Editing a minibinder against a bacterial Roadblock/LC7 protein

The starting design is a 79-residue, three-helix minibinder lying against a bacterial Roadblock/LC7 domain-containing protein.

Target: MSGSNLVIHEEDHTTFVDLLDELREVSNARFIFLIDKNGQQLASVGEVETLDPTALASLTAGNVAATEGLAEMIGEGSFTTLYHEGEKDNLHISLIAEKMILLLIFDERSSLGLVRLRVSQHAETLATAVGEVLGRDQQESAGVGSSQESFSEITDDDIDALFG

Starting binder: SPIVPTKRDKRSLKLMFRYLRRRGVKVDLKNKAFAKVTREHFQRYLDYIKEYGSNESFFIYFKENEKEIIRDIREANAQ

Backbone model:
């Protein structure tokens, strides 16, 4: 009942995971989470066995909400990025399309500079993917019929054939 | 010399193909011209990361060169 009205199809989840996994690898981050503002985790990548992802998503959403309140008080509108520095792990938290929260956790194997660069390089693609999910969900909720072409999945064998 | 994409490269190529399909750009892996253009741009990426020592993925490279790559793909599809 307290959950999001957002419906995530398997194809959308696969796309989020692939984008996050690519971002994790090029940013050298330990973990990446894509979270809605209600604290629902939409996708995650990394060594998640050492974390409670449900609690982490909820706390991160609460963190963003609190800082939006601060931004409002000082007339900033909203903060697009939050950075929390720890002794080992650091948190980079950013808003994607003002609707989703992207959380990266990284240590000394990366840097704030690299994380910022790689997030900026993926932000538009993530925002577009999020917007497509939100746009589809909005149309389905309103009862407006929409036609979306279904594509067969491209496999590793298909890629191998392309080069072989 | 033959190109052997890594697992990471295959993920990037899949991300590019999904992106193209969403933009209404035909992805026809059996079309020889399409395949040739794709291989040529992937080779340019390999040359780029070798020259500059970058750890960027092919998907980042594609996004940085999107207009040129999409133009070449559309031309290949028109053949």
């Amino acid at each position: 009942m307290s959950g999001s009205n957002l419906v995530i199809h398997e194809e959308d989840h696969t796309t989020f995971v692939d984008l996050l996994d690519e971002l994790r690898e090029v940013s050298n981050a330990r973990f990446i989470f894509l979270i809605d503002k209600n604290g629902q985790q939409l996708a995650s990548v990394g060594e998640v066995e050492t974390l409670d992802p449900t609690a982490l998503a909820s706390l991160t959403a609460g963190n963003v909400a609190a800082t939006e309140g601060l931004a409002e008080m000082i007339g900033e509108g909203s903060f697009t990025t939050l950075y929390h520095e720890g002794e080992k792990d650091n948190l980079h938290i950013s808003l994607i399309a003002e609707k989703m929260i992207l959380l990266l956790i990284f240590d000394e194997r990366s840097s704030l500079g690299l994380v910022r660069l790689r997030v900026s390089q993926h932000a538009e693609t993530l925002a577009t993917a999020v917007g497509e999910v939100l746009g589809r969900d909005q149309q389905e909720s309103a009862g407006v019929g929409s036609s979306q072409e279904s594509f067969s999945e491209i496999t590793d064998d298909d890629i191998d054939a392309l080069f072989g | 010399s033959p190109i052997v994409p890594t697992k990471r490269d295959k993920r990037s190529l899949k991300l590019m193909f999904r992106y193209l399909r969403r933009r209404g750009v035909k992805v026809d892996l059996k079309n020889k011209a399409f395949a040739k253009v794709t291989r040529e741009h992937f080779q340019r990426y390999l040359d780029y990361i070798k020259e500059y020592g970058s750890n960027e993925s092919f998907f980042i490279y594609f996004k940085e060169n999107e207009k040129e790559i999409i133009r070449d793909i559309r031309e290949a599809n028109a053949q």

All structures and binding outcomes here are computed, not measured.

The binder's first helix offers lysines and arginines to acidic target residues, including D18, E25, E132, D156 and D160. Binder L13, F17, T38 and F42 meet a hydrophobic patch formed by target I159, L162 and F163, while the third helix rests on the target around Q121 to T125. Each mutant carries edits to the binder and is compared with the reference, the best design so far, initially the starting design.

1. Is R21→I worth pursuing for binding? Result: No, it is predicted to bind worse. In the binder's first helix, R21 lies against target F151 and I154 and hydrogen-bonds to the backbone of target S152. Isoleucine keeps only the F151 contact, probably because it is shorter and has no side-chain donor.

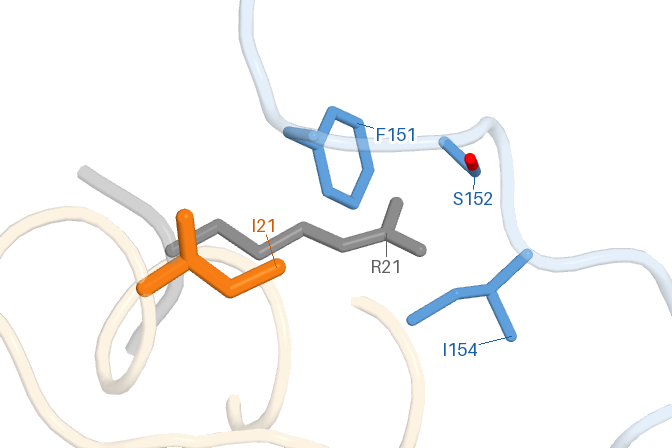
R21→I beside target F151, S152 and I154, with the old side chain gray, the new one orange and target residues blue. Here and below, any dashes link polar atoms that lie close in one sampled model; the text goes by what most predictions agree on, which may be fewer bonds.

2. Is the mutant with L29→I, R39→Y and S54→Y a stronger or weaker binder than the reference? Result: Weaker, by prediction. Loop residue I29 adds a contact with target L162, but Y39, in the second helix, loses arginine's hydrogen bond to that residue's backbone. Y54 finds no lasting partner, and neighbouring binder N55 rearranges its hydrogen bonds. No single edit can be blamed.

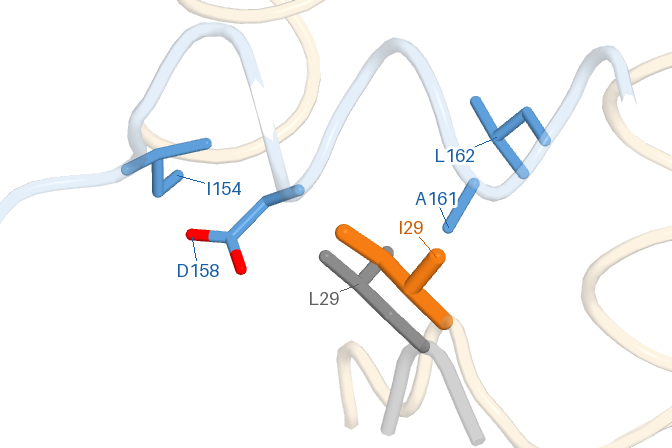
L29→I beside target I154, D158 and L162.

3. What do I3→V, R23→H and S57→N together do to affinity? Result: They lower predicted affinity sharply. V3 still meets target F163, and position 23 stays off the interface. Loop residue S57 hydrogen-bonds to target E22, which asparagine only grazes. The binder shifts, and its S12 also loses a bond to E22, so disturbing this site may contribute.

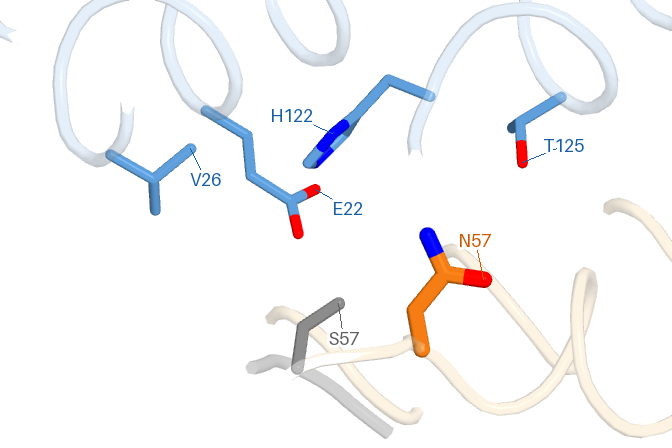
S57→N beside target E22, V26, H122 and T125.

4. Do L15→V, V27→F and N55→Q compromise binding? Result: No, they are a predicted improvement, and all three enter the reference. In the first helix, the smaller V15 keeps target D18 and L19 but leaves E22. Loop residues F27 and Q55 make no stable target contact, so N55's hydrogen bonds disappear. Binder Y19 gains one to target E124, while binder R22 trades its salt bridge with target E132 for a bond to target T125's backbone. These mixed changes do not clearly explain the gain.

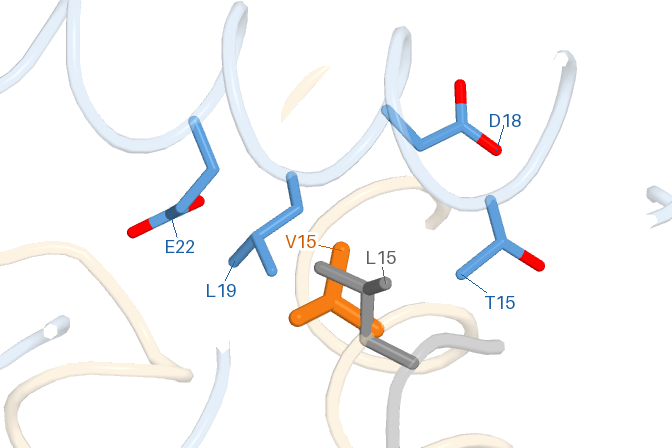
L15→V beside target T15, D18, L19 and E22.

5. Does the R21→E mutant hold the target more tightly? Result: Seemingly not; its predicted grip loosens, and R21 stays. Glutamate hydrogen-bonds to target S152 but no longer lies against target F151 and I154. As with isoleucine, the loss suggests that arginine's combination of reach and backbone bonding matters.

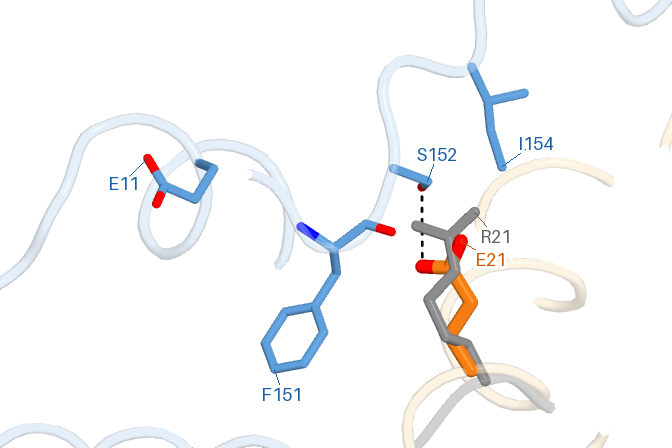
R21→E beside target E11, F151, S152 and I154.

6. What is the binding consequence of L29→A? Result: Enhanced binding is predicted, and A29 joins the reference. Leucine rests on target I154 and D158, whereas alanine only brushes target D158 and L162. In the new reference, nearby binder F27 lies against all three, so trimming the loop may make room for its ring. Binder R18 also gains a hydrogen bond to target I154's backbone, and binder Y19 settles against target E124 and T128.

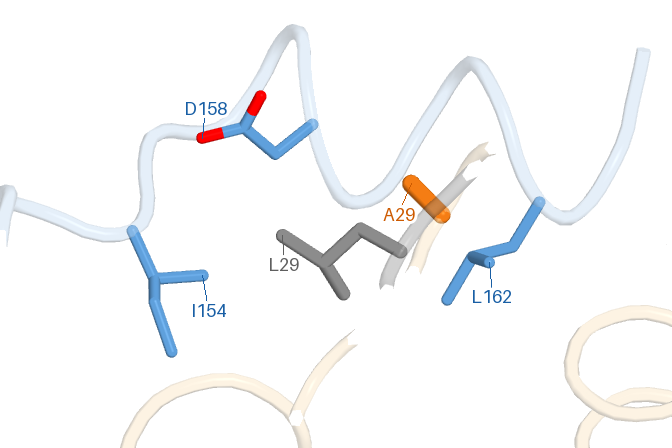
L29→A beside target I154, D158 and L162.

7. Is the mutant with R22→K, K63→L and E64→Q worth pursuing? Result: No, it is predicted to bind far worse. At the first helix's end, K22 keeps the salt bridge to target E132 but loses target A129. In the third helix, L63 swaps a salt bridge with target E124 for contact with target Q121, and Q64 has no partner. Binder Y19 also leaves E124, so losing that acid is a plausible cause.

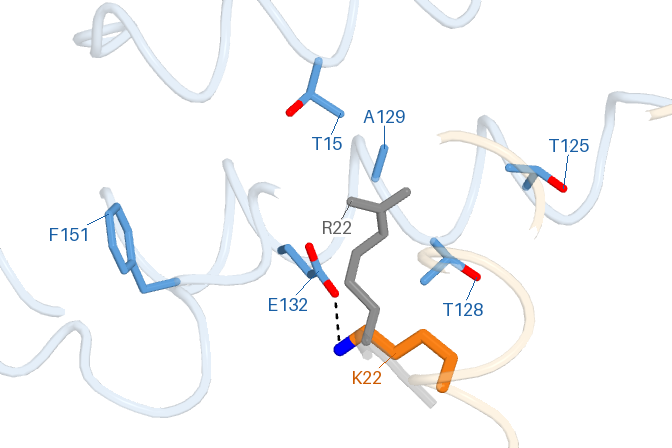
R22→K beside target T128, A129 and E132.

8. Is the mutant with P5→L, V15→P and K32→P stronger or weaker? Result: Much weaker, by prediction, with no reliable placement on the target. In the reference, P5 touches target F163, V15 touches target D18 and L19, and K32 is off the interface. Both new prolines fall in helices, where their missing backbone NH could disrupt the fold.

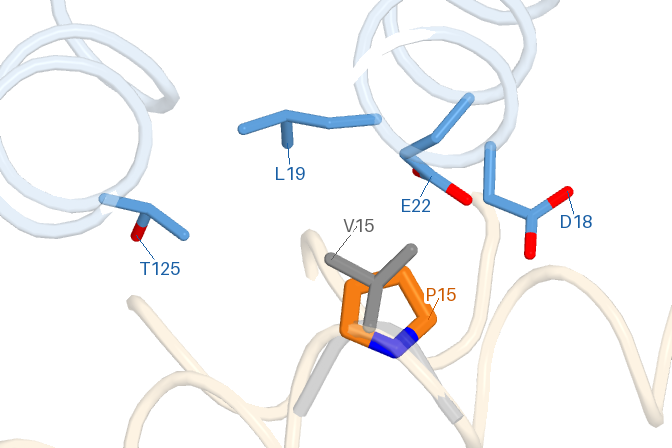
V15→P beside target D18, L19 and E22, with the mutant laid onto the reference's pose.

9. What do R22→Y, R39→L and E56→K do to affinity? Result: They lower it in the model. Y22 keeps target T128 but loses the salt bridge to target E132. L39 still touches target L162 and F163, without the backbone hydrogen bond. Loop position 56 only skims target R118 either way. Either arginine's lost polar bond could matter.

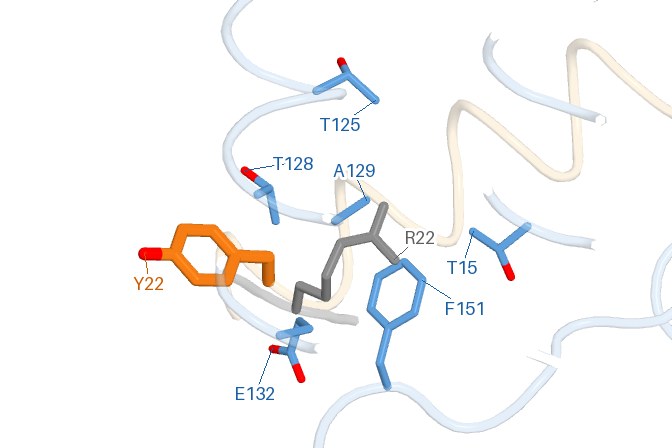
R22→Y beside target T128, A129 and E132.

10. Does R22→E compromise binding? Result: Yes, the predicted loss is large. Arginine spans target T128, A129 and E132, whereas glutamate holds no target residue, and the binder shifts position. Putting an acid where a base paired with E132 probably turns attraction into repulsion.

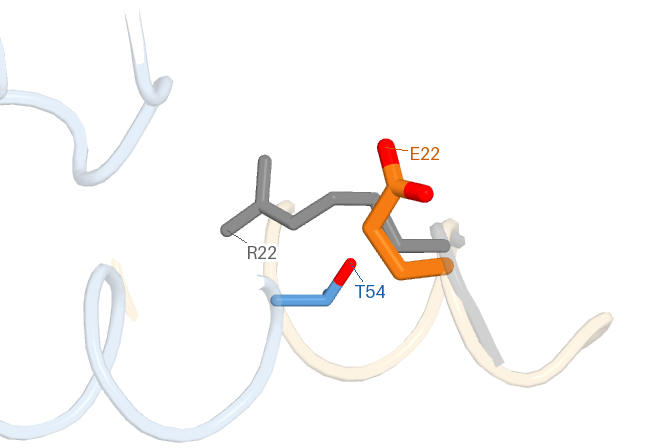
R22→E with target T54, the old binder laid onto the new pose.

11. Does the mutant with P2→W, Y19→R and R22→Y hold on more tightly? Result: Seemingly not; its modelled grip loosens greatly. W2, near the binder's N-terminus, merely brushes target F163. R19 forms a salt bridge with target E124, but gives up tyrosine's packing along that helix, and binder K63 loses its own bridge to E124. Y22 keeps arginine's neighbours without its charge pairing. The new bridge may simply displace an existing one.

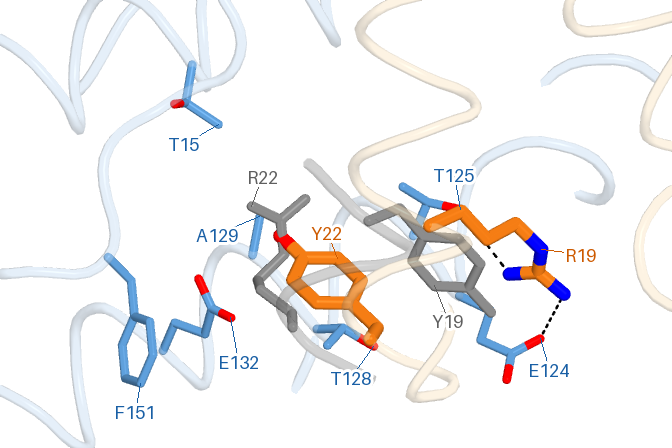
R22→Y and Y19→R beside target E124, T125, T128 and E132.

12. What is the binding consequence of R22→N? Result: Reduced binding is predicted. Asparagine hydrogen-bonds to target T128 but no longer reaches target A129 or E132, and binder R18 loses its salt bridge to target D18. A short, neutral side chain appears less harmful here than an acid, but still inferior to arginine.

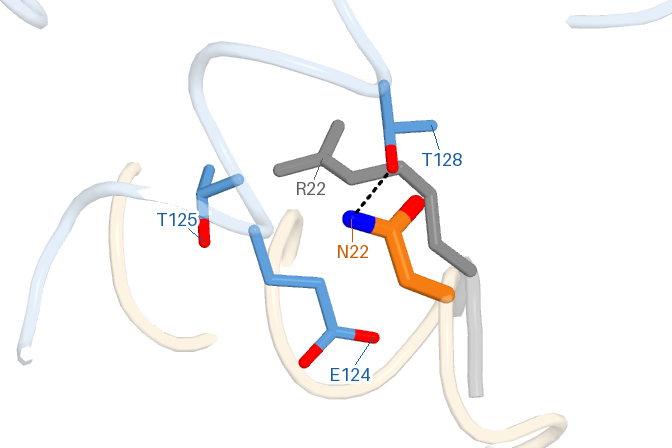
R22→N beside target E124, T125 and T128, the old binder laid onto the new pose.

13. Is F59→M worth pursuing for binding? Result: No, predicted binding is far worse. In the third helix, F59 sits against target E22, H122 and T125, and methionine retains only T125. A broad, rigid ring apparently fills this site better than a flexible hydrophobic chain.

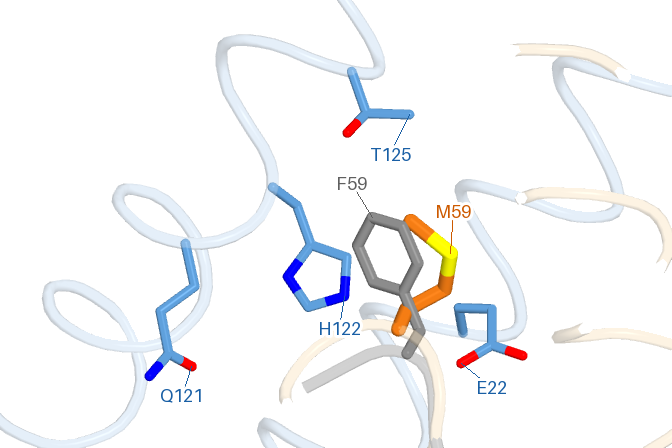
F59→M beside target E22, H122 and T125.

14. Is the mutant with F27→V, K63→L and R74→K stronger or weaker? Result: It is predicted to be much weaker, and its position on the target is uncertain. The edits remove the ring that meets target I154, D158 and L162 and the charge that pairs with target E124. R74 has no target partner, making the other two edits likelier causes.

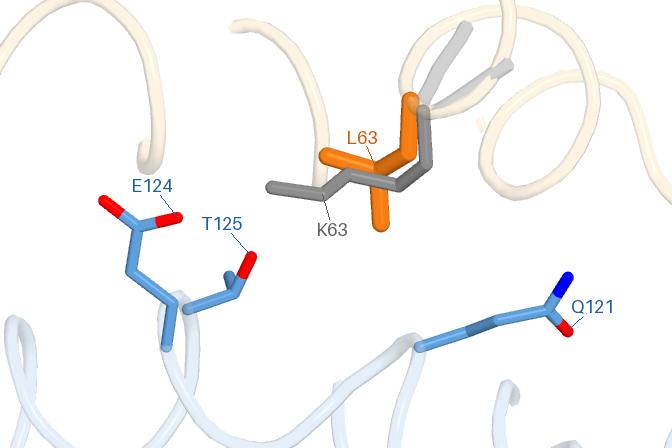
K63→L beside target Q121, E124 and T125, with the mutant laid onto the reference's pose.

15. What do R18→F, R21→E and S57→P do to affinity? Result: Computed affinity falls steeply. F18 reaches target T125, A129 and F151, but forfeits the salt bridge to target D18 and the hydrogen bond to target I154's backbone. E21, already unfavorable alone, makes only glancing contact. P57 exchanges a hydrogen bond with target E22 for contact with target V26. The added packing seems unable to offset the lost polar bonds.

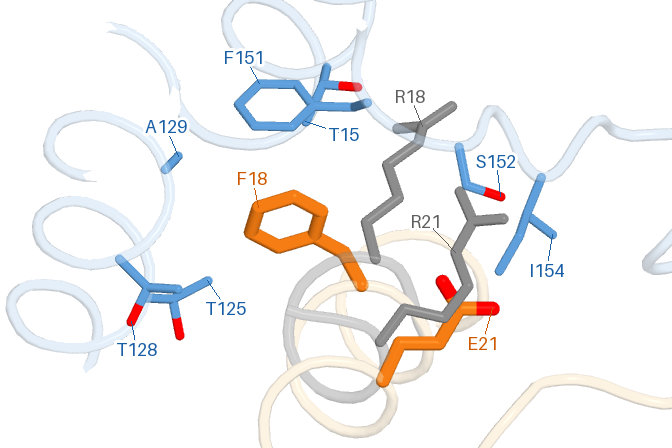
R18→F and R21→E beside target T15, F151, S152 and I154.

16. Do R21→Q, F27→H and F42→W compromise binding? Result: Yes, severely in the prediction. Q21 keeps target F151 and the S152 backbone bond but loses target I154. The more polar H27 loses all of phenylalanine's target contacts. W42, in the second helix, still meets target F163, though binder I3 no longer does. Lost packing is a likely cause, but the edits cannot be separated.

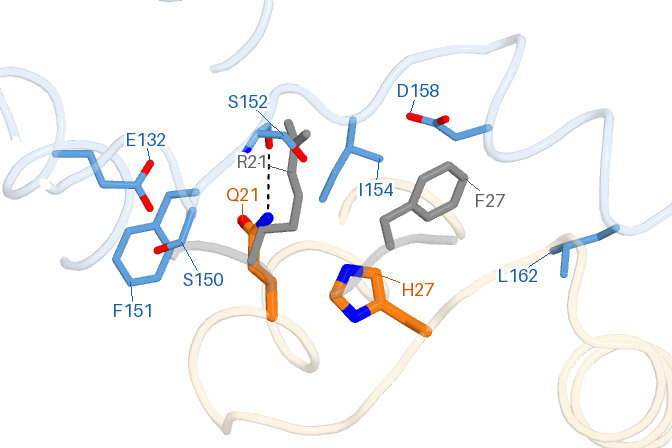
R21→Q and F27→H beside target F151, S152, I154, D158 and L162.

The best design overall is mutant 6, carrying L15→V, V27→F, L29→A and N55→Q. It is predicted to bind better than the start, with a confidently modelled interface.

Final binder: SPIVPTKRDKRSLKVMFRYLRRRGVKFDAKNKAFAKVTREHFQRYLDYIKEYGSQESFFIYFKENEKEIIRDIREANAQ

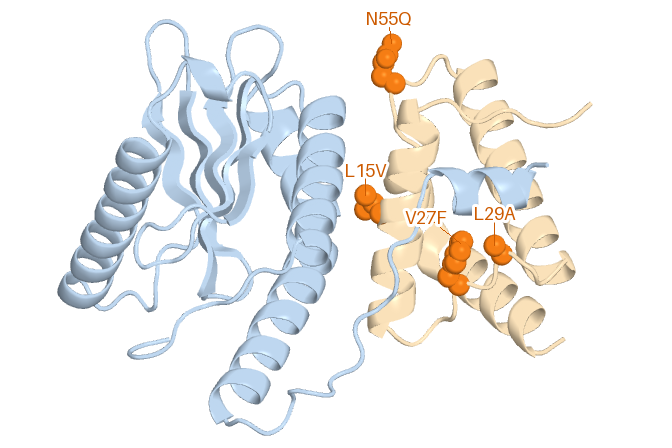
The final complex, with the target pale blue, the binder pale orange and side chains that differ from the start as orange spheres.

The predictions favor a binder that answers this target's acids with long, basic side chains and covers its hydrophobic patches. Single edits give the clearest support: arginine at binder position 21 for target F151, S152 and I154, arginine at 22 for target E132, phenylalanine at 59 against target E22, H122 and T125, and a small alanine at 29.

Combined edits suggest, less firmly, keeping binder R18 for target D18, Y19 and K63 for target E124, and S57 for target E22. They also point to binder F27 and R39 around target L162. The modelled interface further uses binder K10 and K14 against target D160 and D156, and L13, F17 and F42 on the patch from target I159 to F163. The predictions argue against acids at binder positions 21 and 22, trading polar bonds for extra packing, and probably prolines within the helices.